# A nanobody against cation tolerance protein CutA

The target was cation tolerance protein CutA.

Target sequence: MADHLLVYITTQNEAEALRIGRAVVESRLAACANVLPAIRSVYWWDGRVVEDGEALLLLKTRAGVLEPLIQAVRELHSYSVPCVTAFPIVGGNPDYLKWVTEETTGGMNSGPGAPPPGAGGS

Starting nanobody, numbered sequentially along its chain: EVQLVESGGGLVQPGRSLTLSCAASGFTISTYIMGWYRQAPGKQRELVAAIFVNYARYADSVKGRFTISRDNAKNSIYLQMNSLRPEDTALYYCAAREITDYGSKDYWGQGTQVTVSS

Structure prediction before any mutation:
């Protein structure tokens, strides 16, 4: 398997794509997320060809986190059987690919942000 | 209404173990990024461990000694701290990050003290 992956995810709408994308980037399951806010999908469903509007979420990540990434997307996704598929990145800008690895393998650099004291954020 | 309540801190000898608990109320932790932070006197607060769904990450200083876990049925997270050292002495905070359609929001507990001394 290639060291780096492009992960292809369709969602019901742009808001869902952004929500999932933020979660997996902030949790270091992906280095970055790109969202196409409107796509047209055509597929077989219950014996019929259906046409829908959806959104597209693309992630760049490393192969080592693919399984927990898929599990996280399934937990967050509104569909019971979401499209989550991975494509090998066969090459690219080496500095960029190194950055993808670093943002998905480094020690704890971030998490739920910011300061004490008191409960809750603001 | 959102609350995070830490428990399980205390005074322990070096080399011993301690389990911290954080019970969440007012929300369901299953889709939040949950974490443990600590702050020693005179030091900046640092992230110790975080868990999202089943993906856990650790600070280098605790990797191999501490384990974060979650129990969705009890709406709680835990930090198992093994092989404790004096430098682990700190106030330990539970934290949660809500990821929404339009941004994120952080919630913090009050903290539980862990003191490791001989």
């Amino acid at each position: 398997m290639a060291d780096h992956l492009l992960v292809y995810i369709t969602t019901q709408n742009e808001a869902e794509a952004l929500r999932i994308g933020r979660a997996v980037v902030e949790s270091r399951l992906a280095a970055c997320a790109n969202v196409l806010p409107a796509i047209r999908s055509v597929y077989w469903w219950d014996g019929r060809v259906v046409e829908d509007g959806e959104a597209l979420l693309l992630l760049k990540t490393r192969a080592g986190v693919l399984e927990p990434l898929i599990q996280a997307v399934r937990e967050l996704h509104s569909y019971s059987v979401p499209c989550v598929t991975a494509f090998p990145i066969v090459g690219g800008n080496p500095d960029y690919l190194k950055w993808v690895t670093e943002e998905t393998t480094g020690g704890m650099n971030s998490g739920p942000g910011a300061p004490p004291p008191g409960a809750g954020g603001s | 209404e959102v609350q995070l309540v830490e428990s399980g801190g205390g005074l322990v000898q070096p080399g011993r173990s301690l389990t911290l608990s954080c019970a969440a109320s007012g929300f369901t932790i299953s889709t939040y990024i949950m974490g443990w932070y600590r702050q020693a006197p005179g030091k900046q607060r640092e992230l110790v461990a975080a868990i999202f769904v089943n993906y856990a990450r650790y600070a280098d200083s605790v990797k191999g000694r501490f384990t974060i876990s979650r129990d969705n049925a009890k709406n709680s997270i835990y930090l198992q701290m093994n092989s404790l050292r004096p430098e682990d002495t700190a106030l330990y905070y539970c934290a949660a990050r809500e990821i929404t359609d339009y941004g994120s929001k952080d919630y913090w507990g009050q903290g539980t003290q862990v003191t490791v001394s001989s």

All structures and effects on binding were computed rather than measured, and they may be mistaken.

## The CDR2 and CDR3 loops

The first mutant, R57Y with Y58M, ranked far lower than the starting nanobody, which remained the working design. In the binder's CDR2, Arg57 had rested against target Arg28 despite their like charges, while Tyr58 had no lasting contact. The mutant could not be placed reliably on the target, so any relief of charge repulsion was apparently outweighed.

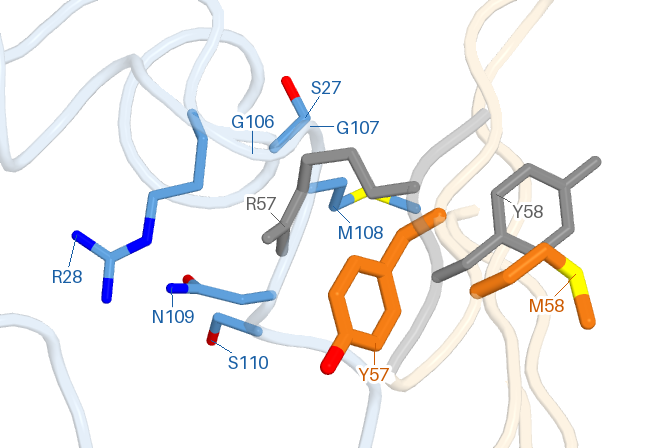
R57Y and Y58M near target Ser27, Arg28 and Met108, with old side chains in gray, new ones in orange and target residues in blue. Dashes in these pictures mark polar contacts in a single prediction; the text goes by what most predictions agree on, which may be fewer bonds.

Together, Y55L, Y58E, R97N and Y107F were predicted to weaken binding greatly. Binder Tyr55 had covered a nonpolar patch of target Leu29, Val65 and Pro68, and Arg97 in CDR3 had formed a salt bridge with target Glu26. The other two positions had made little contact. No dependable complex emerged, plausibly because leucine covers less surface and asparagine has no charge.

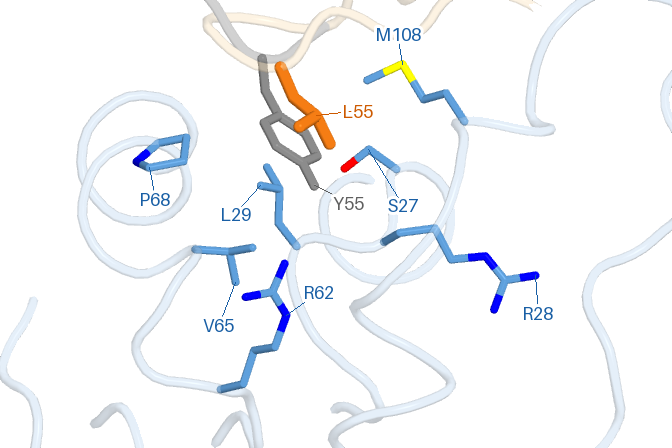
Y55L beside target Leu29, Val65 and Pro68.

With D101I and S104R in CDR3, predicted affinity fell sharply. Binder Asp101 had touched target Ala15, paired with target Arg19 and made a backbone hydrogen bond to target Arg22. Binder Ser104 had only grazed target Glu26. The mutant's placement was uncertain, but removing an acid and adding a base near two target arginines may have been electrostatically costly.

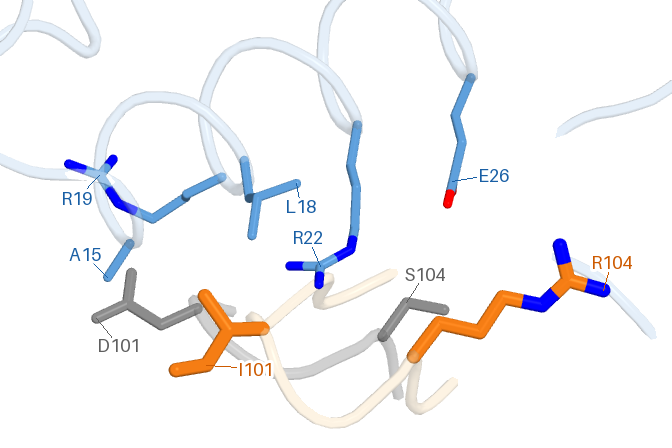
D101I and S104R, overlaid on the earlier pose, with target Ala15, Arg19, Arg22 and Glu26.

The combination F52L, V53P, R57N and D101E ranked far lower. Binder Phe52 had spanned target Ala23, Ser27, Ala72 and Leu76, and binder Val53 had lain against target Ala72 and Glu75. Proline could have distorted CDR2. However, the partners of target Arg28 and Arg19 changed too, and there was no trustworthy structure to help separate the effects.

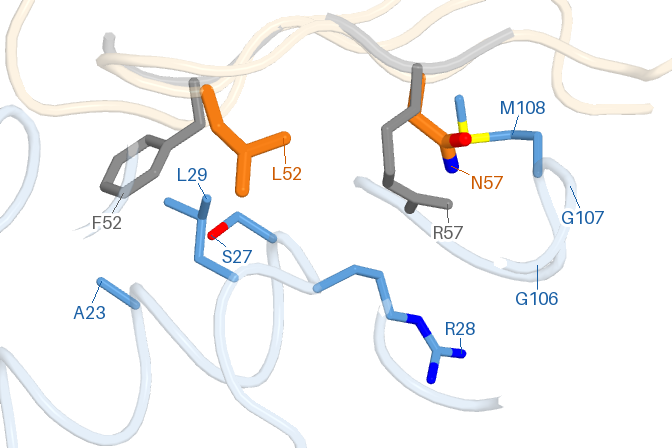
F52L and R57N, superimposed on the earlier pose, near target Ala23, Ser27 and Arg28.

The modelled interaction became much weaker with Y55R and S104R. The first edit put a charge where the binder's tyrosine ring had met target Leu29, Val65 and Pro68, which offer little to compensate for stripping water from arginine. That mismatch was a plausible cause, although the binding mode was unresolved and the CDR3 edit may have contributed.

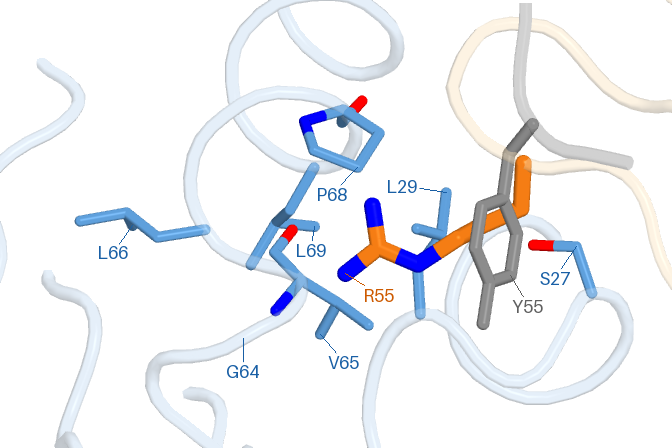
Y55R, overlaid on the earlier pose, with target Leu29, Val65 and Pro68.

## The target helix from Pro68 to Leu76

T31I in CDR1 and V53A in CDR2 were predicted to be harmful as a pair. Binder Thr31 had sat against target Leu76, whereas isoleucine only brushed it and neighbouring Glu75. The shorter binder Ala53 kept target Ala72 but no longer reached Glu75. A new hydrogen bond from binder Tyr55 to the backbone of target Thr104 seemingly did not offset this looser fit.

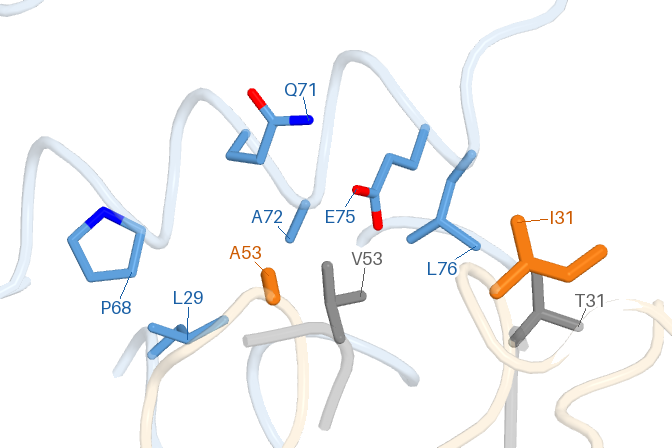
V53A and T31I alongside target Ala72, Glu75 and Leu76.

F52L and N54S, both in CDR2, were predicted to strengthen binding, and this mutant became the working design. Binder Asn54 had simply leaned on target Gln71, but serine hydrogen-bonded to it. Binder Leu52 kept target Ala23, Ser27 and Ala72 while giving up Leu76. Elsewhere, binder Thr31 gained target Glu75 and binder Arg57 gained target Ser27, while binder Ile33 drew back from target Glu26. The new hydrogen bond may have helped, but neither edit was tested alone.

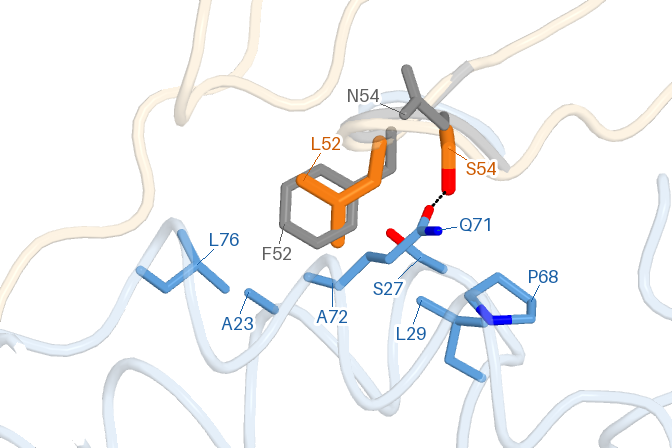
F52L and N54S with target Ala23, Ser27, Gln71, Ala72 and Leu76.

A mutant carrying V53E, Y55F, R57L and D106H ranked far below the new working design. It sat on the target differently. Binder Arg57 had hydrogen-bonded to the backbones of target Ser27 and Gly107, whereas Leu57 lay on target Ala23, Ala72 and Leu76. Binder residue 53 moved from target Gln71, Ala72 and Glu75 to Pro68, which binder Phe55 no longer covered, and binder His106 found no stable partner. Rearranging the polar and nonpolar groups of CDR2 may have displaced the loop.

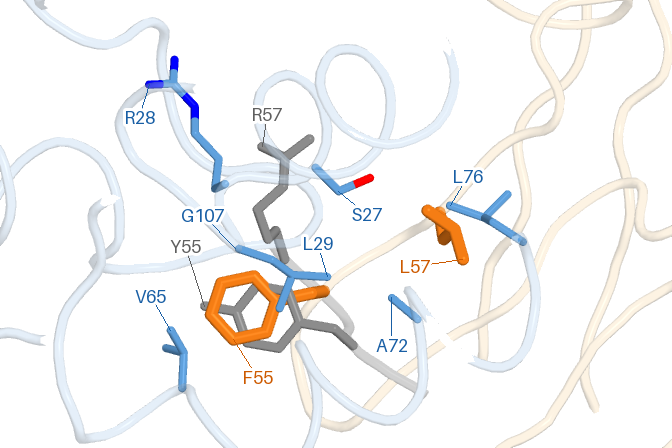
Y55F and R57L with target Arg28, Leu29, Val65, Ala72 and Leu76.

## CDR3 and the target helix carrying Arg22 and Glu26

Predicted affinity dropped steeply with R97N and G103Y. Binder Asn97 still hydrogen-bonded to target Glu26, but the arginine's salt bridge and its contact with target Pro112 were gone. Binder Tyr103 made no lasting contact where glycine had skimmed target Arg22. The nanobody shifted, and its framework Tyr37 also left target Pro112, suggesting that the long, charged side chain had helped set its position.

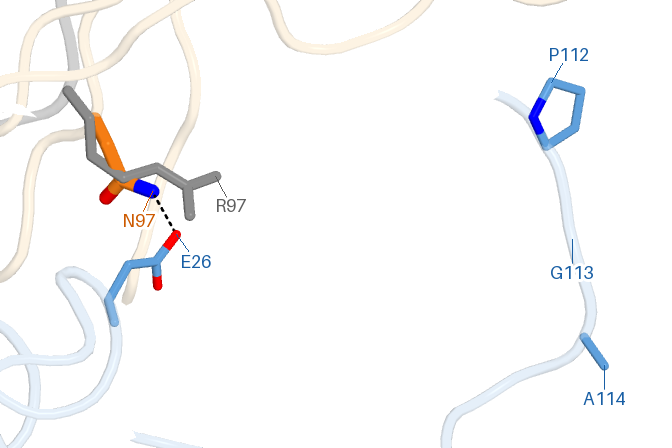
R97N near target Glu26 and Pro112.

The edits I33G, R57N, I99V and Y102T were predicted to be very harmful. Binder Arg57 had reached target Ser27, Arg28, Gly107 and Met108, and binder Ile99 had rested on target Arg19 and Ala23. Binder Ile33 and Tyr102 had made only glancing contacts. No credible arrangement was found for the mutant; the shorter reach of asparagine and the flexibility of glycine were both possible causes.

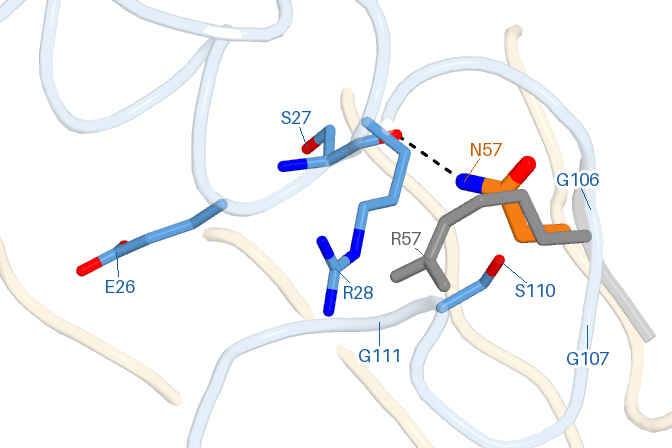
R57N beside target Ser27, Arg28 and Gly107.

With A59K and G103W, the modelled interaction got stronger, and both edits entered the working design. Binder Trp103 made a backbone hydrogen bond to target Arg22, while binder Lys59 lost the alanine's faint contact with target Met108. Binder Asp101 gained target Leu18 but gave up its salt bridge to target Arg19. Binder Ile99 also left that arginine, and binder Thr31 left target Glu75. Replacing glycine may have steadied CDR3, but tyrosine had made no such bond in an earlier mutant, and these mixed changes did not clearly explain the gain.

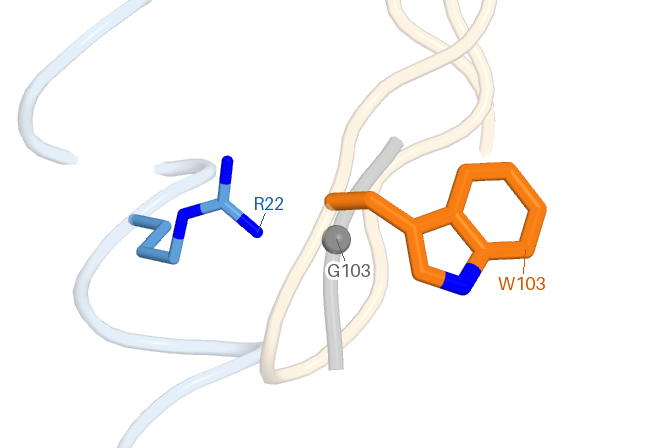
G103W next to target Arg22.

## CDR1 and CDR2 along target Gln71 to Leu76

Adding T31I and S54T made the design rank far lower. Binder Thr31 had touched target Leu76, and binder Ser54 had hydrogen-bonded to target Gln71. Threonine keeps a hydroxyl, but its extra methyl group might have crowded the site. Without a reliable model of the mutant, the cost could not be divided between the edits.

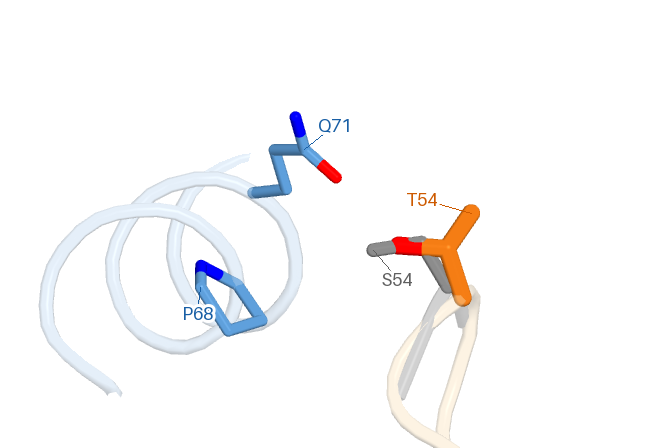
S54T, placed on the earlier pose, beside target Pro68 and Gln71.

The set T31I, V53L, R97K and S104T was predicted to weaken binding severely. Binder Lys97 touched target Glu26 without reproducing the arginine's salt bridge or its contacts with target Pro112 and Ala114, so positive charge alone seemed insufficient. Binder Ile31 lost target Leu76, and binder Thr104 lacked the serine's hydrogen bond to target Arg22. Binder Leu53 kept the valine's partners, although adjacent Leu52 slipped off target Ala72.

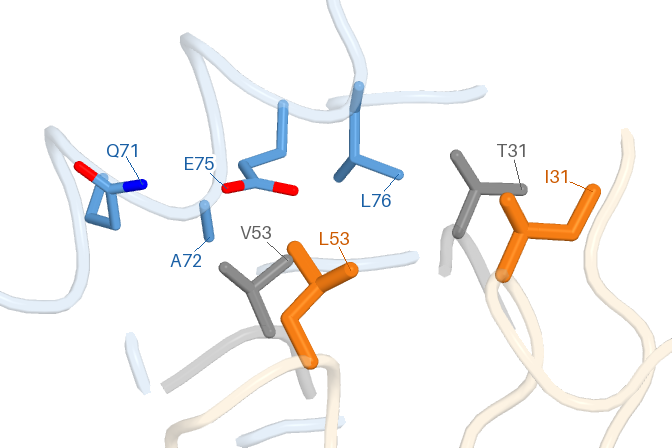
V53L and T31I near target Ala72, Glu75 and Leu76.

## The surface around target Ala23

Predicted affinity fell a long way with L52Y, Y55Q, S104Q and D106L. Binder Leu52 and Tyr55 had covered largely nonpolar surfaces, around target Ala23 and Val65 respectively, that probably suited the more polar replacements poorly. Leucine also could not replace the hydrogen bond from binder Asp106 to the backbone of target Gly113. The new contacts were too uncertain to interpret.

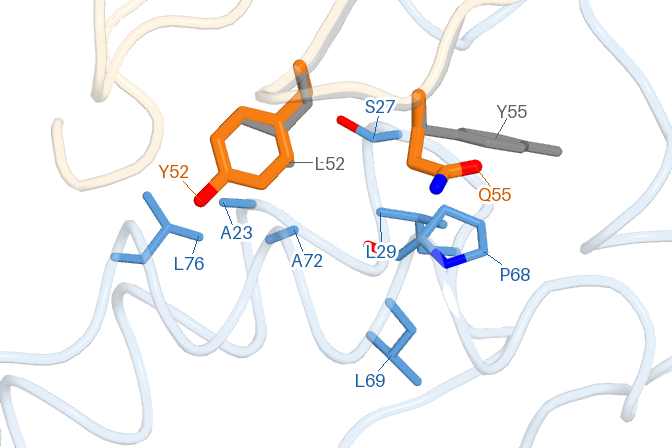
Y55Q and L52Y, overlaid on the earlier pose, with target Ala23, Leu29, Pro68 and Ala72.

The pair T31F and I99Y ranked far below the working design. Binder Thr31 had fitted against target Leu76, and binder Ile99 against target Arg22 and Ala23. Aromatic rings may have been too bulky for these close approaches to the target's helices, though the mutant yielded no firm structure in which to check.

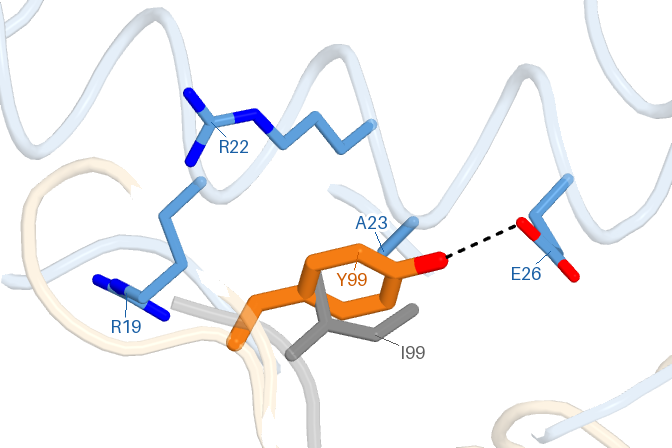
I99Y with target Arg19, Arg22, Ala23 and Glu26.

L52Y combined with R57Q left the modelled interaction much weaker. Binder Leu52 had contacted target Ala23, Ser27 and Ala72, and binder Arg57 had lain along target Arg28 and Ser110. As with the previous Tyr52 mutant, no well-defined complex resulted. Burying a hydroxyl without a partner could have been costly, as could losing the arginine.

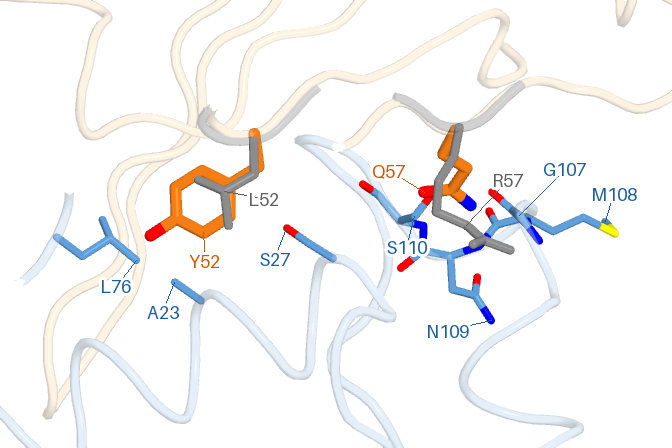
R57Q and L52Y, superimposed on the earlier pose, near target Ala23, Ser27, Met108 and Ser110.

Taken together, T31E, S54G, R97A and D101E were predicted to be highly harmful. They removed the binder side chains that had bonded to target Gln71 and Glu26, put a charge where threonine had met target Leu76, and lengthened the acid beside target Ala15 and Leu18. Any of these could have contributed, and the mutant's position was undetermined.

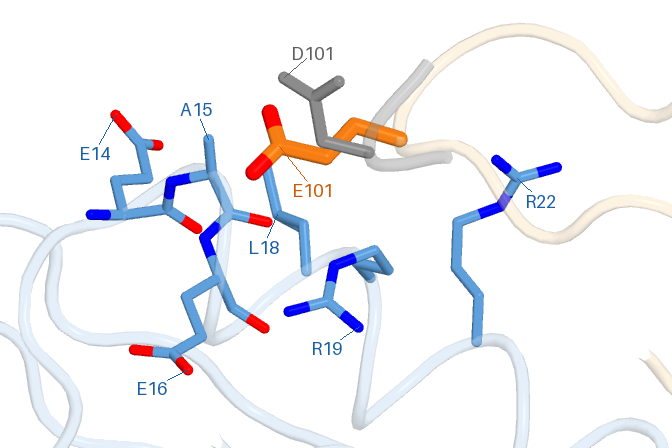
D101E, placed on the earlier pose, with target Ala15, Leu18 and Arg19.

The mutant with L52T and W103Q ranked much lower. Threonine offered less nonpolar surface than leucine to target Ala23 and Ala72, and glutamine might have altered the CDR3 shape behind the backbone hydrogen bond to target Arg22. No convincing complex was available to test either idea.

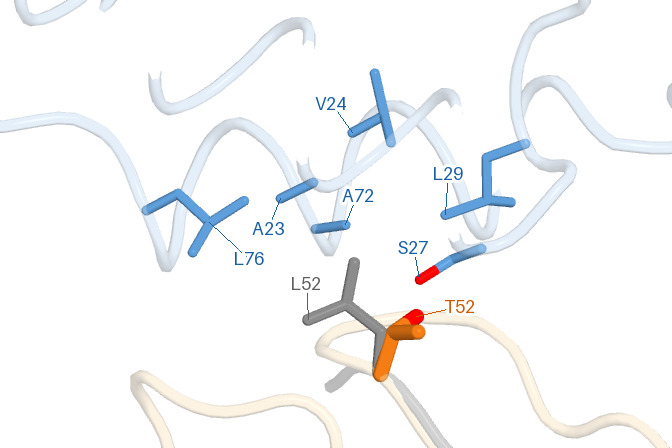
L52T, overlaid on the earlier pose, among target Ala23, Ser27, Leu29 and Ala72.

Predicted affinity rose with L52F, K59A, I99V and Y102T, and all were kept. The restored binder Phe52 added target Leu29 and Leu76 to the leucine's contacts, and binder Val99 reached target Glu26 as well as Arg22 and Ala23. Binder Ala59 and Thr102 touched the target only lightly. Binder Ile33 settled against target Glu26 and Ser27, although binder Tyr37, Trp103 and Asp106 lost hydrogen bonds. Fuller packing may have outweighed those losses, but no single edit could be credited.

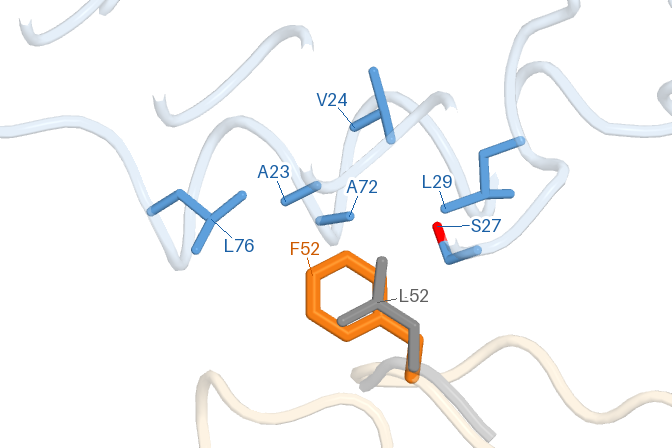
L52F among target Ala23, Ser27, Leu29, Ala72 and Leu76.

## The whole interface

That mutant was the best design overall and ranked far higher than the start. With positions 52 and 59 restored, it differed from the starting nanobody by N54S, I99V, Y102T and G103W.

Final sequence: EVQLVESGGGLVQPGRSLTLSCAASGFTISTYIMGWYRQAPGKQRELVAAIFVSYARYADSVKGRFTISRDNAKNSIYLQMNSLRPEDTALYYCAAREVTDTWSKDYWGQGTQVTVSS

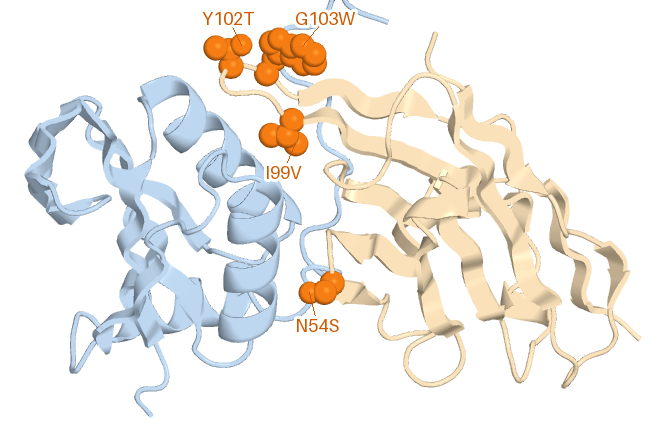
The final complex, with the target in pale blue, the binder in pale orange and side chains that differ from the start as orange spheres.

The predictions favored a binder that covered CutA's nonpolar helical surfaces with CDR2. Position 52 suited phenylalanine or leucine against target Ala23 and Ala72, and position 55 suited tyrosine over target Leu29, Val65 and Pro68. Compact side chains completed the packing: binder Thr31 on target Leu76, binder Val53 on target Ala72 and Glu75, and valine or isoleucine at binder position 99 on target Ala23.

Around that core, they favored binder Arg97 paired with target Glu26, binder Ser54 hydrogen-bonded to target Gln71, and binder Arg57 stretched along target Arg28. In CDR3, binder Thr100 supplied a backbone hydrogen bond to target Arg22, and binder Asp101 lay against target Ala15, Leu18 and Arg19.

The predictions disfavored mutants that replaced binder Thr31, Val53, Tyr55, Arg57, Arg97 or Asp101, even conservatively, or that put a hydroxyl at position 52 or an aromatic ring at position 99. Because every mutant combined edits, these cautions were firmer for the combinations than for any one substitution.